Fitting a nanobody to a helix of an ACT domain-containing protein

A helix that mixes very small side chains with long, charged ones poses two chemical problems. Its glycines and alanines offer shallow surfaces that must be covered closely, while its arginines and glutamate need water or polar partners at their tips. Here a nanobody faces such a helix, and the neighbouring loops, on a bacterial ACT domain-containing protein. Nothing is measured experimentally: all structures and binding effects are computational predictions.

Target sequence: MSVEVRRVDYYHVTVRDRPGAAFRLLSRLARDQVNLLAFGAAPAGPDCAQLTVFPDDSGRLAASAERAGLTLEGPHAALLVRGDDRLGALAELHRRLADAGINVYSSHGVSTGGGSFGYLLYLRPDDVERALAVLGEGAAPR

Starting nanobody sequence: EVQLVESGGGLVQAGGSLRLSCVASGITISNSVLAWYRQPPGNERDWVATIGKYPPLYADSVKGRFTVSRDNAKNTLYLQMNSLEPEDTATYYCWDNKANIWGQGTLVTVSS

Residues are numbered sequentially along each chain, not by an antibody scheme. Mutations are always in the nanobody, and each design is made from and compared with the parent, the best design so far.

At the start, framework Tyr37 hydrogen-bonds to target Asp57 and the backbone of Arg60, while framework Trp47 rests on target Ser58 and Gly59. The three binding loops, CDR1 to CDR3, meet the helix along its length.

The first design combines A59F in CDR2 with N97W in CDR3. Ala59 grazes target Pro75, while Asn97 lies against target Ala63 and hydrogen-bonds to Arg67. This design ranks far worse than the parent. It has no reliable binding pose; either aromatic ring might crowd the interface, but their effects cannot be separated.

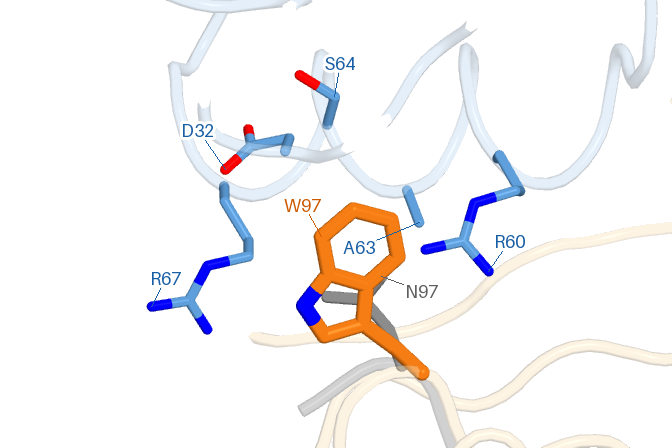
N97W beside target Asp32, Arg60, Ala63, Ser64 and Arg67, with the old side chain gray, the new one orange and target residues blue. Only one of the repeated predictions is pictured each time, with dashes for its possible hydrogen bonds; a bond that most other predictions lack is treated as absent in the text.

N100S changes the CDR3 asparagine that hydrogen-bonds to target Arg60. Predicted affinity decreases sharply, and the nanobody's placement becomes uncertain. Serine is polar too, but may be too short to reach the arginine.

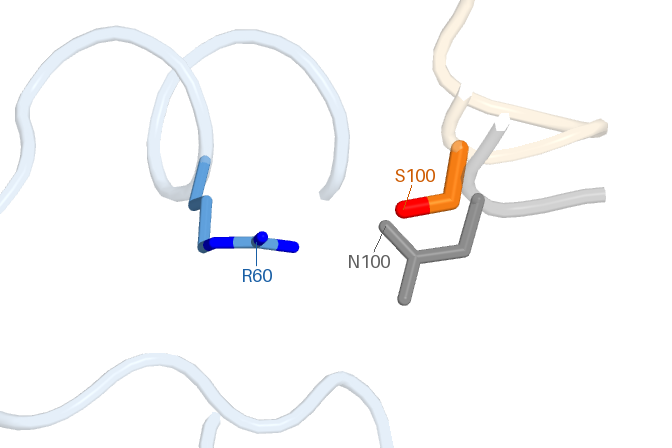
N100S with target Arg60.

G52W and Y54F both fall in CDR2. Gly52 only brushes target Glu66, whereas Tyr54 hydrogen-bonds to it through the backbone and lies against both Glu66 and Gly69. The result is a much poorer predicted binder, with no dependable pose. Tryptophan may not fit where glycine sits, although the lost tyrosine hydroxyl could also matter.

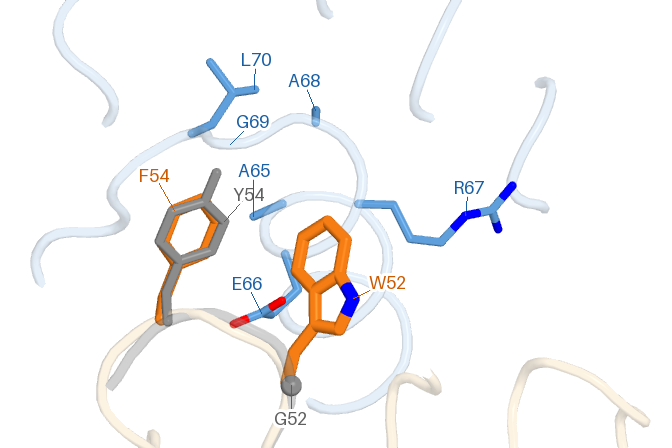
G52W and Y54F, laid onto the parent's pose, near target Ala65 through Leu70.

Next come G52S, again beside target Glu66, and Y58F, at a CDR2 tyrosine that skims target Pro75. The design ranks far worse. These modest chemical changes leave no well-defined complex, perhaps because the loop depends on backbone angles that glycine adopts most easily.

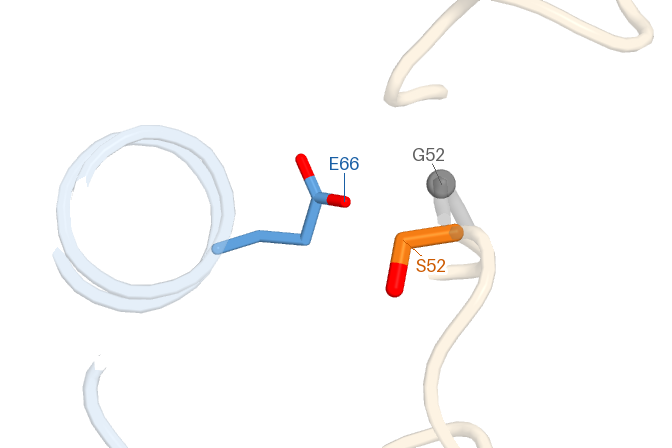
G52S with target Glu66.

G52I accompanies Y54F in another change to the two residues facing target Glu66. This nanobody is expected to be a far weaker binder. No convincing pose emerges; branched isoleucine could restrict the loop, but its effect is entangled with that of phenylalanine.

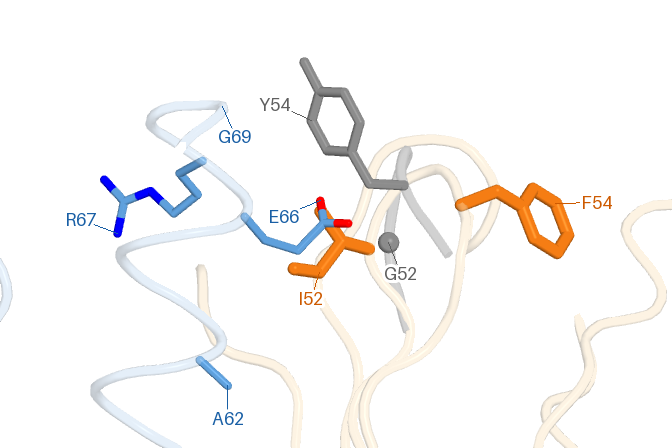
G52I and Y54F, overlaid on the parent's pose, with target Ala62, Glu66, Arg67 and Gly69.

T50H replaces a CDR2 threonine resting on target Ala62, and Y58N replaces the tyrosine near target Pro75. The modelled interaction gets much weaker, and the binding geometry is unresolved. Histidine may be too bulky so close to the helix, or the loop may miss the support of the tyrosine ring.

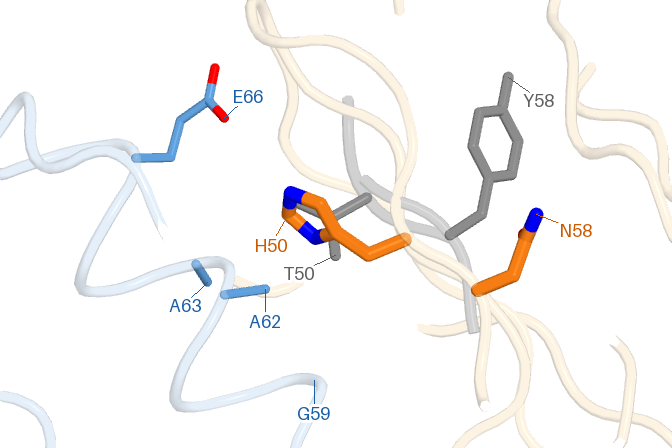
T50H and Y58N with target Gly59, Ala62, Ala63 and Glu66.

L57D is paired with Y58V. Leu57 lightly touches target Tyr11, Ala62, Leu72 and Gly74, next to the glancing contact of Tyr58 with target Pro75. Predicted affinity falls steeply, and no trustworthy pose remains. A carboxylate could be costly in these largely nonpolar surroundings, though valine may share the blame.

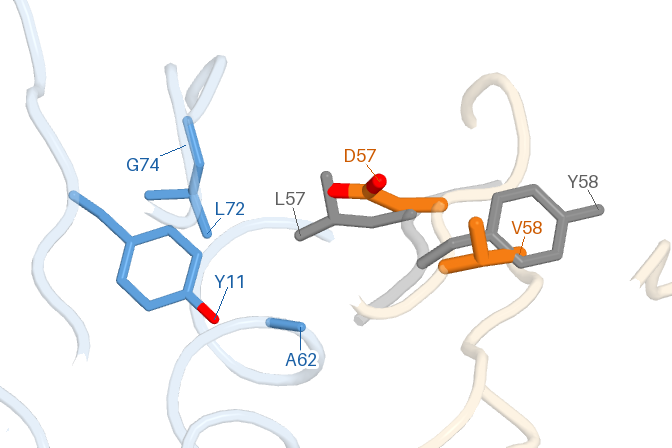
L57D and Y58V, placed on the parent's pose, with target Tyr11, Ala62, Leu72 and Gly74.

K53F and Y54F alter adjacent CDR2 residues whose backbones hydrogen-bond to target Glu66. Together they rank far below the parent, without a settled pose. Backbone bonds can survive a side-chain swap, so the cause may be a changed loop shape or the loss of positive charge near the glutamate.

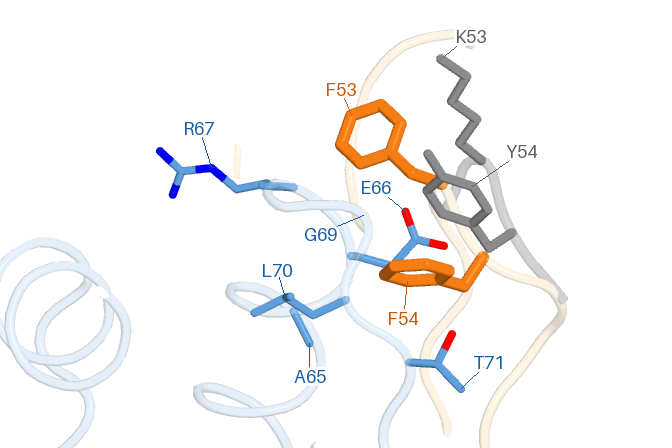
K53F and Y54F, laid onto the parent's pose, with target Ala65, Glu66, Arg67, Gly69, Leu70 and Thr71.

N97A shortens the residue that touches target Ala63 and hydrogen-bonds to Arg67. Predicted affinity is essentially unchanged, and the starting design remains the parent. Alanine makes only faint contact with either residue, while nanobody Asp60 gains a salt bridge to target Arg7. The asparagine's hydrogen bond seems dispensable, unless the new bridge compensates for it.

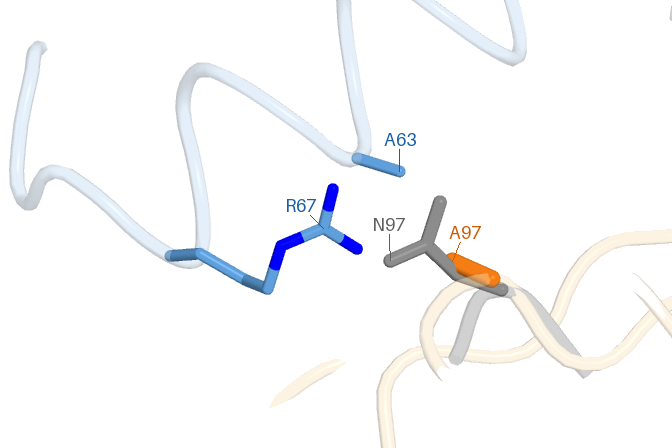
N97A with target Ala63 and Arg67.

K53R and Y54L change the lysine and tyrosine that hold target Glu66 through their backbones, the tyrosine also covering Gly69. The design ranks far better and becomes the parent. Both backbone bonds persist, Arg53 adds a hydrogen bond to the backbone of Glu66, and nanobody Gly52 now bonds to that glutamate through its own backbone. Leu54 still lies against Glu66. Arginine's branched tip offers more hydrogen-bond donors than lysine's, and leucine may let the loop settle more snugly, but the gain belongs to the pair.

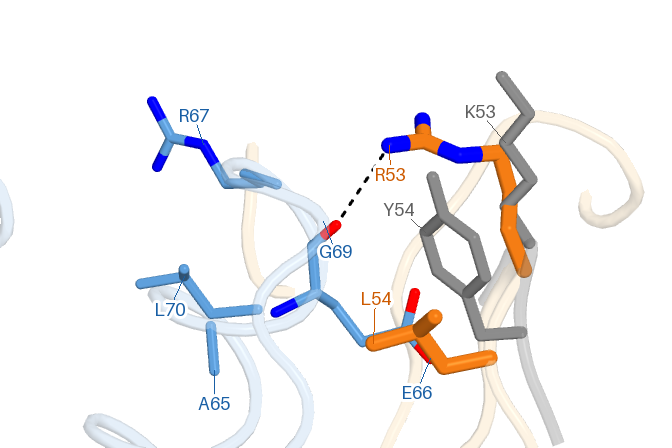
K53R and Y54L with target Ala65, Glu66, Arg67, Gly69 and Leu70.

I51M and G52V follow. Ile51 is only marginally in contact with target Glu66, while Gly52 has its new backbone bond to it. A much weaker binder is expected, and the pose is no longer clear. Valine may distort the loop, with methionine's contribution unknown.

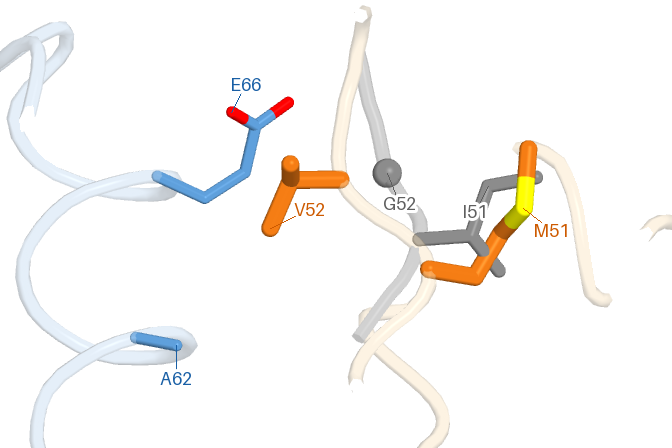
I51M and G52V with target Ala62 and Glu66.

L54E changes the leucine against target Glu66, while Y58F removes the hydroxyl from the ring near target Pro75. The modelled interaction weakens greatly. Both residues keep their predecessors' contacts, but Gly52 loses its bond to Glu66. Repulsion between the two glutamates is plausible, although Y58F cannot be excluded.

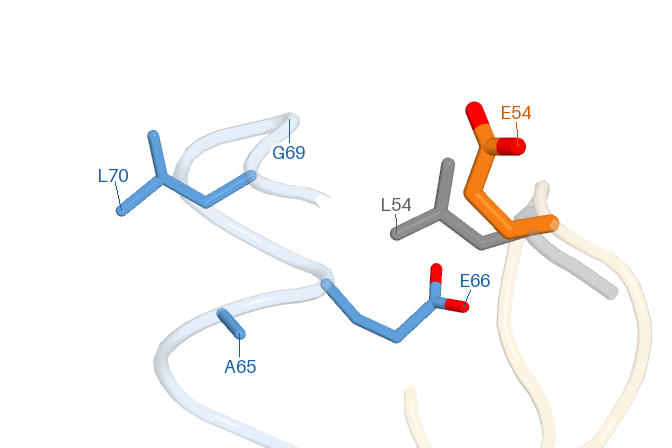
L54E with target Ala65, Glu66, Gly69 and Leu70.

N97F exchanges the asparagine that meets target Ala63 and Arg67 for an aromatic ring. This is a better predicted binder, and it becomes the parent. Phe97 spreads across target Asp32, Ala63, Ser64 and Arg67, and the improvement comes despite the loss of the Gly52 hydrogen bond. Broader coverage probably outweighs the asparagine's polar contact, consistent with alanine being tolerated here. The earlier tryptophan may have been too large, or undermined by A59F.

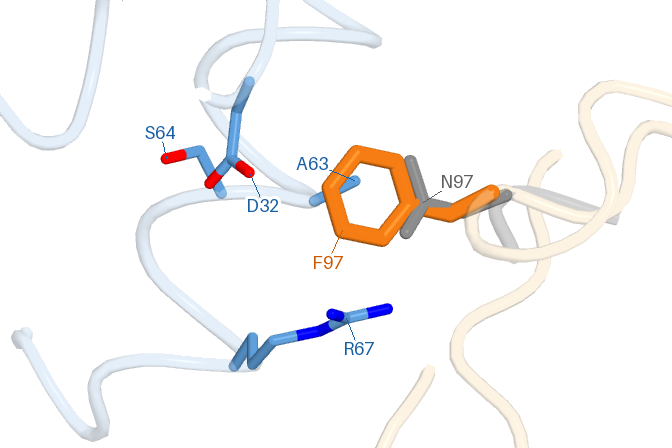
N97F with target Asp32, Ala63, Ser64 and Arg67.

G52T alone changes the glycine, which again sits just within reach of target Glu66. Predicted affinity decreases greatly, with no credible pose. This isolates the effect of position 52, and agrees with every other replacement there: the loop appears to need glycine's flexibility or small size.

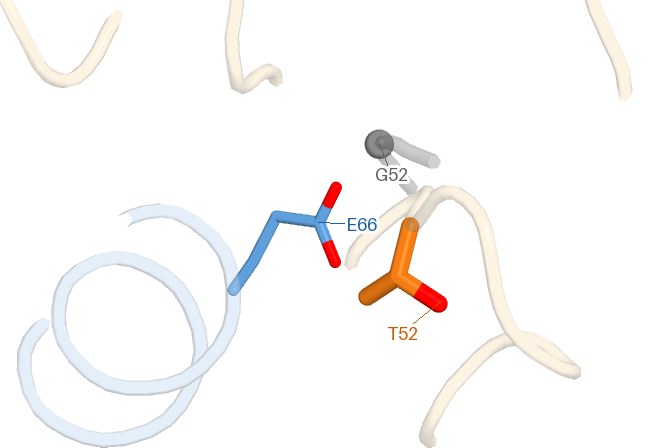
G52T with target Glu66.

A99Y enlarges a CDR3 residue that has no persistent contact with the target. The design ranks worse. Tyrosine finds no steady partner either, and a contact that Leu54 makes with target Gly69 in this parent disappears. The local contacts do not explain that distant effect.

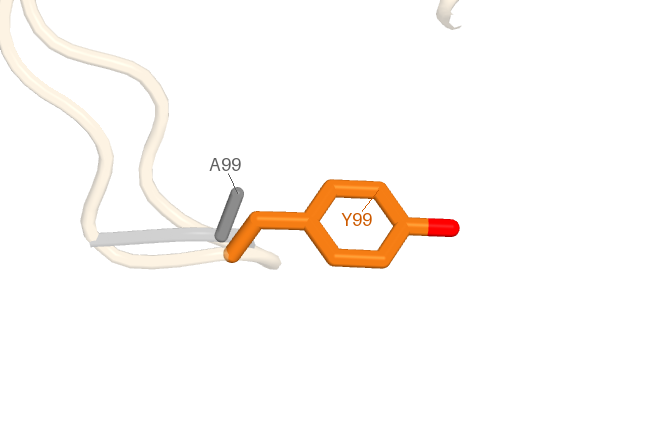
A99Y, with no target residue close enough to be drawn.

V33I lengthens a CDR1 valine lying against target Ala63 and Glu66, and N100D changes the asparagine hydrogen-bonded to target Arg60. The modelled interaction gets stronger, and both mutations are kept. Ile33 extends its contacts to target Arg67, while Asp100 forms a salt bridge with Arg60. Unlike serine, aspartate preserves asparagine's reach, and it adds a complementary charge. Either mutation, or both, could account for the gain.

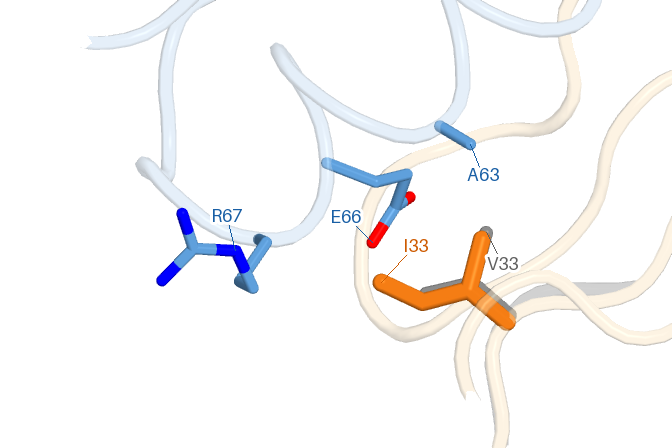
V33I with target Ala63, Glu66 and Arg67.

This design is the best overall. Carrying V33I, K53R, Y54L, N97F and N100D, it ranks far better than the start and has a confidently predicted interface.

Final nanobody sequence: EVQLVESGGGLVQAGGSLRLSCVASGITISNSILAWYRQPPGNERDWVATIGRLPPLYADSVKGRFTVSRDNAKNTLYLQMNSLEPEDTATYYCWDFKADIWGQGTLVTVSS

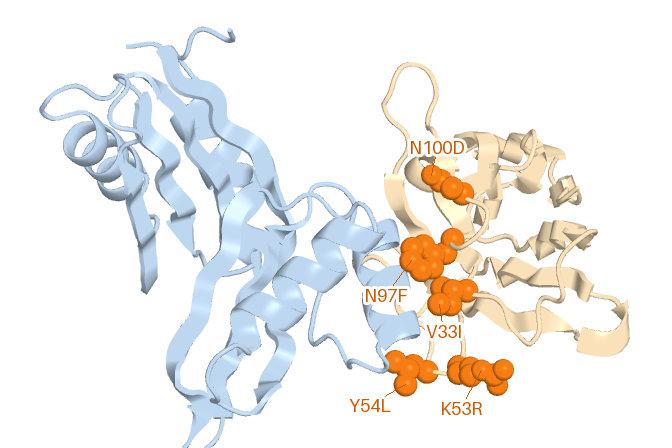
The whole final complex, with the target pale blue, the nanobody pale orange and side chains that differ from the start as orange spheres.

The predictions favor close nonpolar coverage of this helix, flanked by well-placed polar partners. Nanobody Ile33, Trp95 and Phe97 cover target Ala63 and the adjoining long side chains, with Thr50 against target Ala62. Tyr37 and Trp47, never varied, hold target residues 57 to 60. Target Arg60 is suited by a partner at position 100 with sufficient reach, such as aspartate. Target Glu66 is met by the CDR2 backbone, with Gly52 preserved and arginine and leucine paired at 53 and 54.

The clearest things to avoid are replacing Gly52, shortening residue 100 to serine and placing tyrosine at 99. Acidic residues at 54 or 57, phenylalanine at 54 and changes to Tyr58 are also disfavored by the predictions, though less certainly, because each appears only alongside another mutation.